The target is the HTH-type transcriptional regulator BetI: MPKVLPEYKEEAKKRIIAAGVEVMSEKGYSQTTMEDIAANLGVSKGALYLYFKSKEDLIVESAKNMQSHLSQLRRMQVDASPERSPLDVWIEIMDNFLPFDPKINALYFELVAITERNPEINKISAKNLGEEIEMIEHEIASQQQKGQICTDADPRTIAVAMISIFNGLRLMNVLGVDRNEIRKRWIEMGQIMLGIKD

The starting binder is a nanobody, numbered sequentially along its chain: DVQLVESGGGLVQPGGSLRLSCAASGFKSSSNGVGWFRQAPGKEREFIGTILSPFFFAWYAVSEKGRFTISRDNSKNTLYLQMNSLRPEDTAVYYCARVSSEKPKNLRLYWGQGTLVTVSS

A model of the two together, with the target as the first chain:
Amino acid sequence: MPKVLPEYKEEAKKRIIAAGVEVMSEKGYSQTTMEDIAANLGVSKGALYLYFKSKEDLIVESAKNMQSHLSQLRRMQVDASPERSPLDVWIEIMDNFLPFDPKINALYFELVAITERNPEINKISAKNLGEEIEMIEHEIASQQQKGQICTDADPRTIAVAMISIFNGLRLMNVLGVDRNEIRKRWIEMGQIMLGIKD
Amino acid sequence: DVQLVESGGGLVQPGGSLRLSCAASGFKSSSNGVGWFRQAPGKEREFIGTILSPFFFAWYAVSEKGRFTISRDNSKNTLYLQMNSLRPEDTAVYYCARVSSEKPKNLRLYWGQGTLVTVSS
Repeated sequence: MPKVLPEYKEEAKKRIIAAGVEVMSEKGYSQTTMEDIAANLGVSKGALYLYFKSKEDLIVESAKNMQSHLSQLRRMQVDASPERSPLDVWIEIMDNFLPFDPKINALYFELVAITERNPEINKISAKNLGEEIEMIEHEIASQQQKGQICTDADPRTIAVAMISIFNGLRLMNVLGVDRNEIRKRWIEMGQIMLGIKD
Repeated sequence: DVQLVESGGGLVQPGGSLRLSCAASGFKSSSNGVGWFRQAPGKEREFIGTILSPFFFAWYAVSEKGRFTISRDNSKNTLYLQMNSLRPEDTAVYYCARVSSEKPKNLRLYWGQGTLVTVSS
């Protein structure tokens, strides 16, 4: 006898979020309705509302889930290969996180812009940024102490710079700079920031 | 009891393909992260990749660029690793691991027993 299991609900939420991002990247955030998302999935609007109360709720829930998954990723990376090159980790971030799709990247900036007018999104976004900075800061400090990188710059300064450079390169993708140029500059900036010669 | 069972390993020629499976039991929630790892003879265990939310994409280590695909079937609580264009240096014991459902500061990994992949002509 089938039951509604937690993993079934989470799978449904994941599919709804993916459809939402797809529709919003085509139409823009403001022009997207819950009806549009339901149509993309081939489900009723009522079925969609069982999982999310609004497109704003969809975004807030997505942001909450991201931090949990990043923590799990980091746990896996720490246990796997303690002698991993810091530059390889730097490259992985670009290769896995930056979509080379100007529509997706433009949506990111549109969502950032609305945080000023949406307190719930603002709150979770600020929390996520703070946690991201702390996570990167601690990793850089650890790498400095272990001699894995050759910089003595303030780890927090490096963390803030890394996030800033990543989003600057996201903007360049929106404005038509090609993938190979963006990736090349990311790698070179990592070599500079971490004090790595090769 | 928490249990992870890898399967699908075996002998394959260079350039060949294999699909590995990781079946999980004893976990109460499928929201726990699951990833693939490998350990070649005489080397440290290395991370291959995992599936991340909320954007439902797989995260891959740099060294596996483009040859491996990770997928998941939540109805069977099974993670898959599709390996293509295999090379002799891919010879290793392949493991899956699943993250504990405990609070974030107490995250632990549960490991399978592994499945051997040998790439040899």

All structures and binding effects here are computed, not measured, and may be mistaken.

## Trial 1: positions 33, 59 and 107

All told, the variant with Gly33→Leu, Trp59→Val and Leu107→Ser is predicted to bind more strongly than the starting design. In CDR1, Leu33 keeps glycine's backbone hydrogen bond to target Gln72 and adds packing against that residue, His69, Leu73 and Met76. In CDR2, Val59 loses tryptophan's contacts with target Glu92 and Ile93. In CDR3, Ser107 gives up leucine's packing and its backbone hydrogen bond to target Arg75.

The added nonpolar surface at 33 plausibly outweighs these losses, though its effect is not isolated. This variant becomes the baseline.

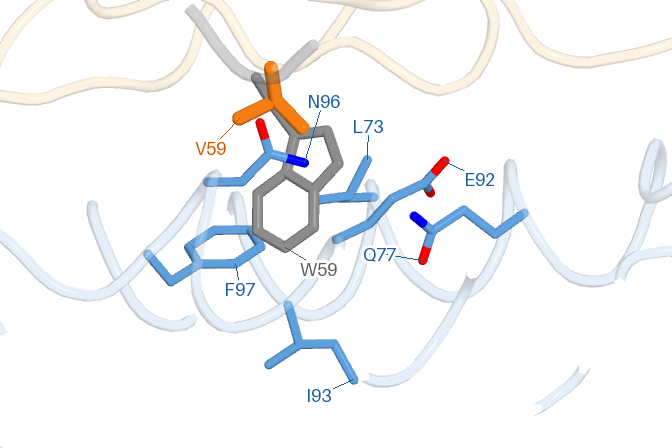
Trp59→Val near target Leu73, Glu92 and Phe97, with the old side chain gray, the new one orange and target residues blue. Throughout, dashed lines are the polar contacts of just the one model drawn; the discussion ignores those that don't recur across predictions.

## Trial 2: positions 50, 99 and 109

With Thr50→Asn, Val99→Ile and Leu109→Tyr, interaction with the target is expected to be strongly disfavoured. In the baseline, CDR3 residues Val99 and Leu109 both rest against target Met76, while CDR2's Thr50 only grazes target Leu73. Larger side chains may crowd this helix, but the variant has no reliable pose to confirm it. The baseline stays.

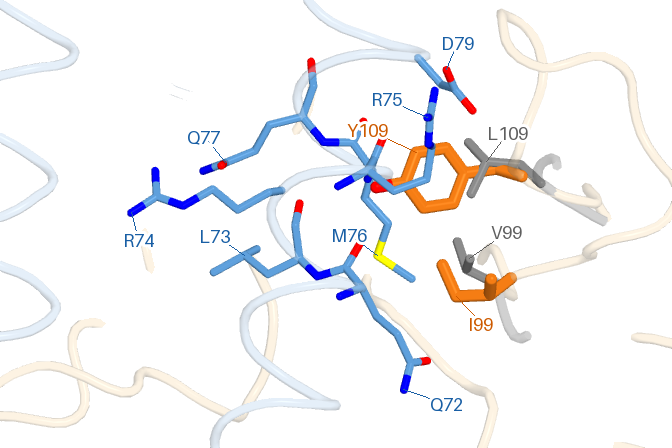
Leu109→Tyr and Val99→Ile, overlaid on the baseline pose near target Arg75, Met76 and Asp79.

## Trial 3: position 104

The model suggests that Pro104→Arg leaves affinity about where it was. This CDR3 position loses its backbone hydrogen bond to target Arg75, while binder Ser107 gains a hydrogen bond to the same residue, perhaps compensating. The substitution is not carried forward.

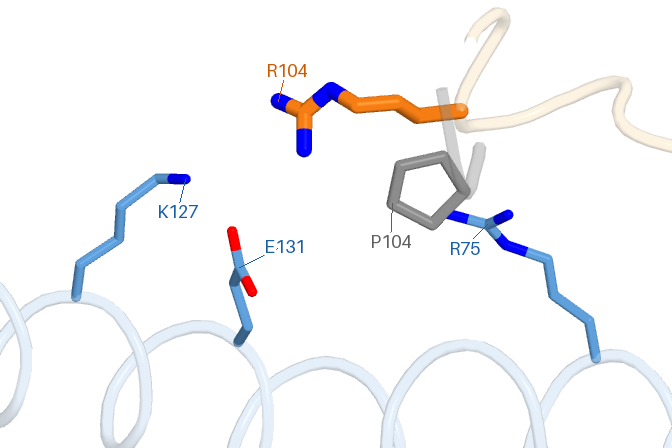
Pro104→Arg near target Arg75, Lys127 and Glu131, with the old binder overlaid on the new pose.

## Trial 4: positions 26, 59 and 109

Benchmarked against the baseline, the variant with Gly26→Ala, Val59→Thr and Leu109→Asp ranks far lower for predicted binding. It cannot be placed reliably, so only the old contacts offer clues. Thr59 would bring a hydroxyl to nonpolar target Leu73 and Phe97, and Asp109 a like charge to target Asp79. Gly26, in CDR1, has no consistent contact to lose. None is kept.

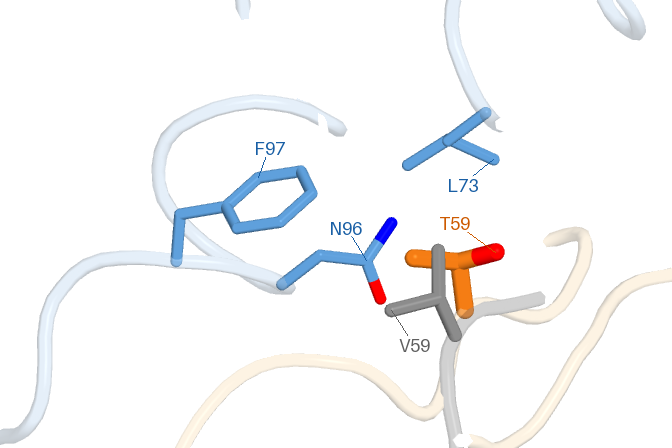
Val59→Thr, overlaid on the baseline pose near target Leu73, Asn96 and Phe97.

## Trial 5: positions 34, 54 and 109

The variant with Val34→Met, Pro54→Glu and Leu109→Arg probably binds much less strongly, according to the model. In the baseline, Val34 brushes target Met76, Pro54 lies against target Ile17 and Met66, and Leu109 meets target Met76 and Asp79. Charges may suit these largely nonpolar contacts poorly, though no dependable pose emerges. The baseline is unchanged.

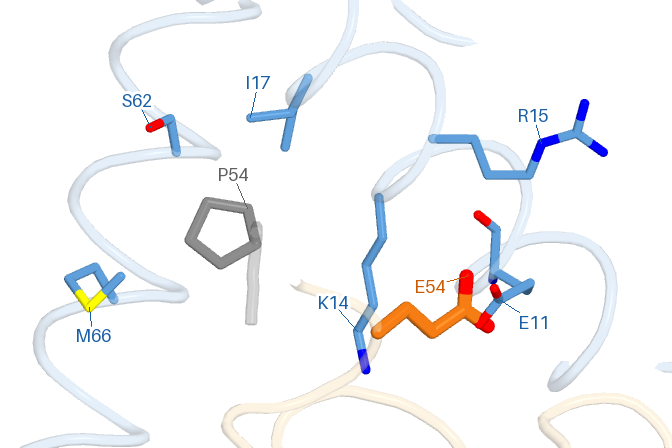
Pro54→Glu, overlaid on the baseline pose near target Lys14, Ile17 and Met66.

## Trial 6: positions 52, 59 and 99

Overall, the variant with Leu52→Met, Val59→Ala and Val99→Leu is predicted to bind far more weakly. Met52 adds a contact with target Leu70, but Ala59 loses target Leu73 and scarcely reaches Asn96 and Phe97. Leu99 loses target Met76, and the binder shifts. Thinner hydrophobic packing is a likely cause, and the variant is dropped.

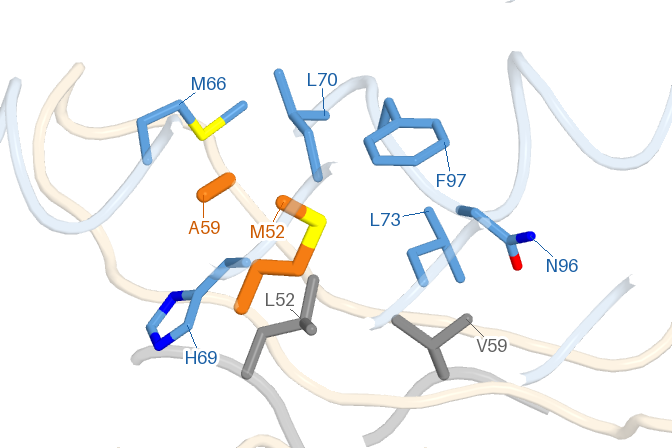
Leu52→Met and Val59→Ala near target His69, Leu70, Leu73 and Phe97.

## Trial 7: positions 32, 105 and 109

With Asn32→Pro, Lys105→Gly and Leu109→Ala, binding is expected to be disfavoured. Gly105 loses lysine's salt bridge to target Glu134 and backbone hydrogen bond to target Arg75. The shorter Ala109 still meets target Asp79 but not Met76. Either loss could matter, whereas position 32 only skims target Gln72 before and after. The baseline stays.

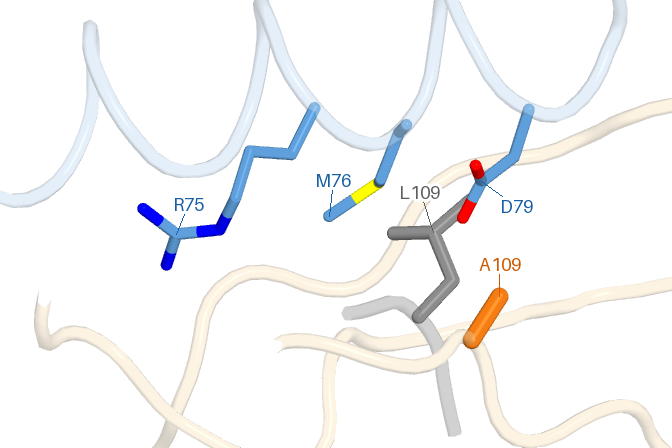
Leu109→Ala near target Arg75, Met76 and Asp79.

## Trial 8: position 59

The model suggests that Val59→Trp, a return to the starting residue, leaves affinity higher than before. Tryptophan keeps valine's contacts with target Leu73, Asn96 and Phe97, extends to Glu92 and Ile93, and hydrogen bonds to Glu92. Its broad ring and NH donor appear well matched to this partly nonpolar, partly polar patch. This variant becomes the baseline.

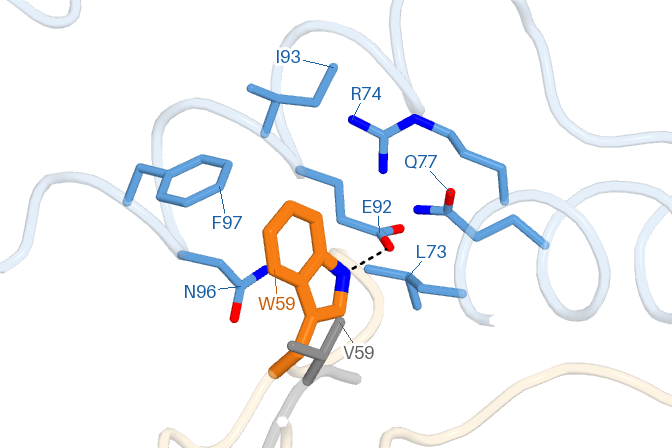
Val59→Trp among target Leu73, Glu92, Ile93, Asn96 and Phe97.

## Trial 9: positions 31, 57 and 104

Compared with the baseline, the variant with Ser31→Asn, Phe57→Gly and Pro104→Arg ranks higher for predicted binding. The substituted residues' own contacts do not explain this. Asn31 keeps a backbone hydrogen bond to target Gln72 but loses one to His69, Gly57 gives up target Asn96 and Phe97, and Arg104 leaves target Ser71.

Glycine may let CDR2 settle differently: binder Leu52 gains a backbone hydrogen bond to target His69, and binder Phe55 and Phe56 reach target Ile104 and Phe100, respectively. All three substitutions enter the baseline, with their individual shares unknown.

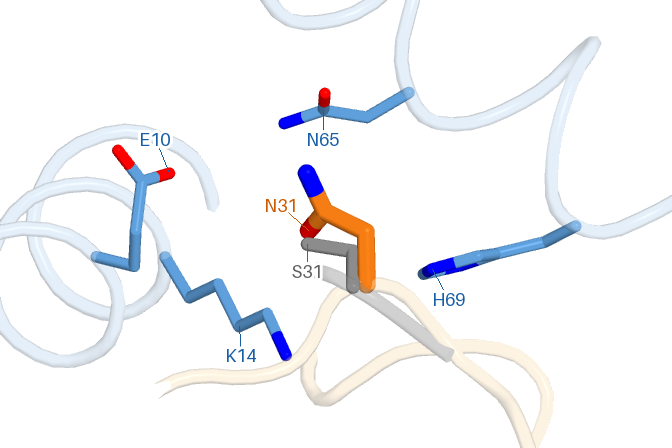
Ser31→Asn near target Lys14, Asn65 and His69.

## Trial 10: position 33

The Leu33→Phe variant is predicted to bind less strongly. The ring keeps leucine's packing against target His69 and Gln72 and adds Leu73 and Met76, but the backbone hydrogen bond to Gln72 disappears. The extra bulk may displace the CDR1 backbone, costing more than the packing returns. Leu33 stays.

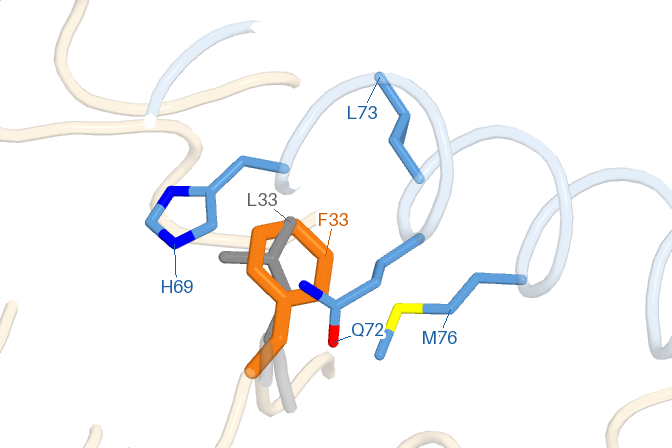
Leu33→Phe near target His69, Gln72, Leu73 and Met76.

## Trial 11: positions 53, 59 and 109

All told, the variant with Ser53→Thr, Trp59→Ser and Leu109→Arg is predicted to bind far more weakly. Its pose is uncertain. Ser53 has only glancing contacts to lose, but a small serine at 59 is unlikely to span target Leu73, Ile93 and Phe97. Arg109 would also put a charge beside target Met76. None is kept.

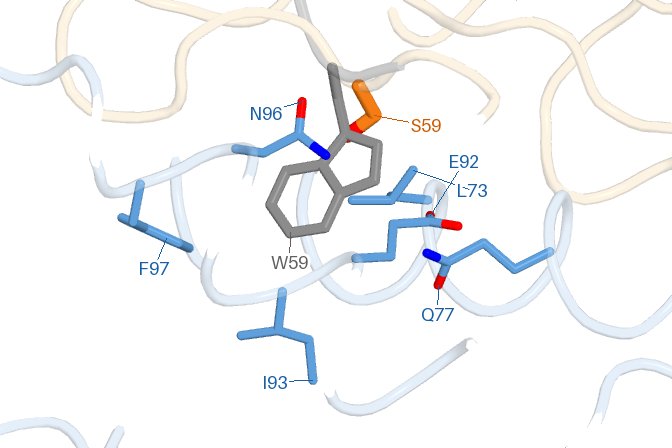
Trp59→Ser, overlaid on the baseline pose near target Leu73, Glu92 and Phe97.

## Trial 12: positions 52, 55 and 105

With Leu52→Gly, Phe55→Met and Lys105→Gln, the modelled interaction is strongly disfavoured. Gly52 loses leucine's packing against target Met66, His69 and Leu73, along with its backbone hydrogen bond. Met55 retains target Val21 but loses Ala18 and Ile104. Position 105 hardly meets target Arg75 either way, so the stripped CDR2 surface is the likelier cause. The baseline stays.

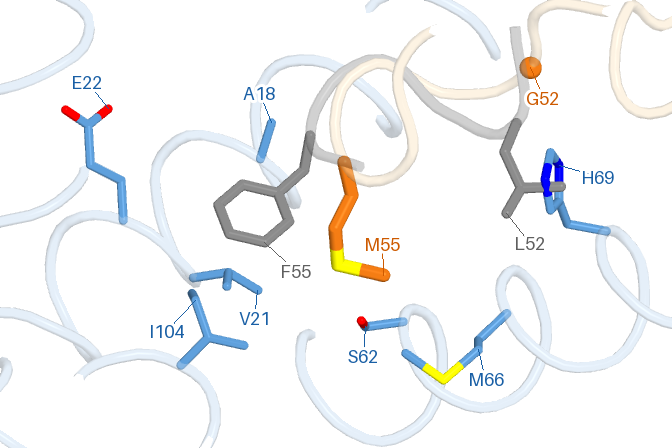
Phe55→Met and Leu52→Gly near target Ala18, Val21, Met66, His69 and Ile104.

## Trial 13: positions 31, 54 and 58

The model suggests that Asn31→Gln, Pro54→Leu and Ala58→Thr leave affinity much lower than before. Contacts at 31 and 58 are unchanged, while position 54 moves from target Lys14 to Ala18. Binder Phe55 and Phe56 lose target Ile104 and Phe100, possibly because proline's rigidity helps aim them. The variant is dropped.

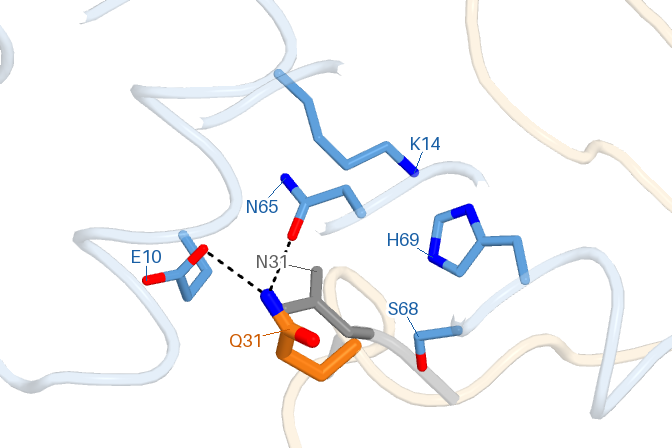
Asn31→Gln near target Asn65, Ser68 and His69.

## Trial 14: position 59

Benchmarked against the baseline, the Trp59→Val variant ranks lower for predicted binding. Valine still meets target Leu73 and Asn96 but loses Ile93, Phe97 and Glu92, including the hydrogen bond. This agrees with trial 8 and suggests that valine is too small for the patch. Trp59 stays.

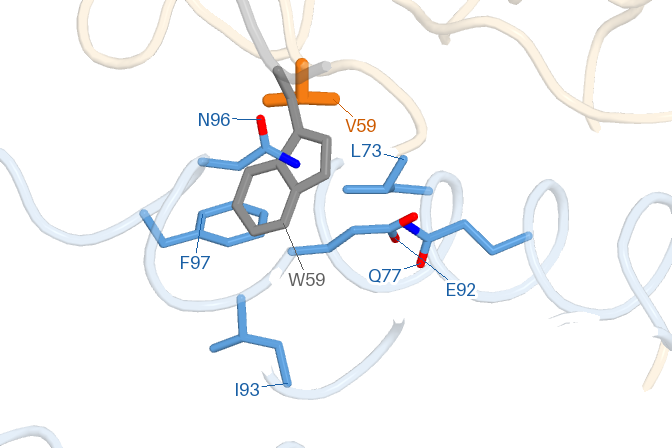
Trp59→Val among target Leu73, Glu92, Ile93, Asn96 and Phe97.

## Trial 15: positions 30, 31 and 52

The variant with Ser30→Arg, Asn31→His and Leu52→Val probably binds less strongly, as modelled. Arg30 trades a backbone hydrogen bond to target Lys14 for contact with target Tyr8, and His31 adds target Glu10. The shorter Val52 keeps its backbone hydrogen bond but loses packing against target Met66, His69 and Leu73, which the CDR1 gains may not offset. The baseline is unchanged.

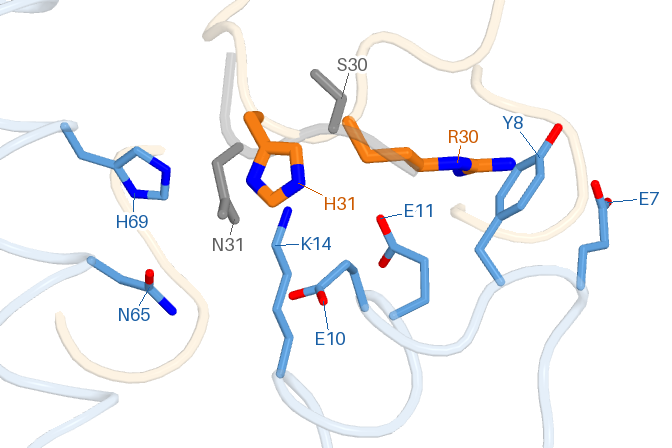
Asn31→His and Ser30→Arg near target Tyr8, Glu10 and Lys14.

## The final design

The best design comes from trial 9 and ranks far above the start for predicted binding, with a confidently modelled interface. It carries Ser31→Asn, Gly33→Leu, Phe57→Gly, Pro104→Arg and Leu107→Ser.

Final sequence: DVQLVESGGGLVQPGGSLRLSCAASGFKSSNNLVGWFRQAPGKEREFIGTILSPFFGAWYAVSEKGRFTISRDNSKNTLYLQMNSLRPEDTAVYYCARVSSEKRKNSRLYWGQGTLVTVSS

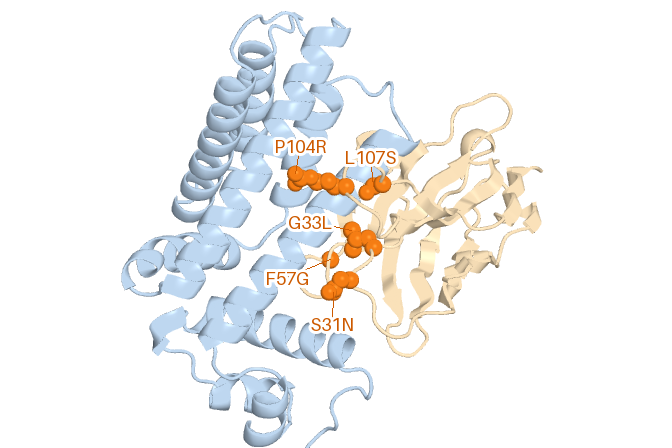
The final complex, with the target pale blue, the binder pale orange and side chains that differ from the start as orange spheres.

## What the predictions favour

The predictions favour well-fitted hydrophobic side chains against BetI's helices, supported by backbone hydrogen bonds to target His69 and Gln72. Single substitutions give the clearest evidence. Binder position 59 prefers tryptophan to valine, and position 33 prefers leucine to phenylalanine, even though the ring touches more of the target.

Combined substitutions suggest, less firmly, keeping Leu52, Pro54 and aromatic Phe55 in CDR2, and CDR3's aliphatic Val99 and Leu109 against target Met76. Framework Phe37 and Phe47 also cover that methionine but are untested. The predictions argue against shrinking binder positions 52 or 59, enlarging 33 or 99, and placing charged, aromatic or very small residues at 109, although 109 is never changed alone.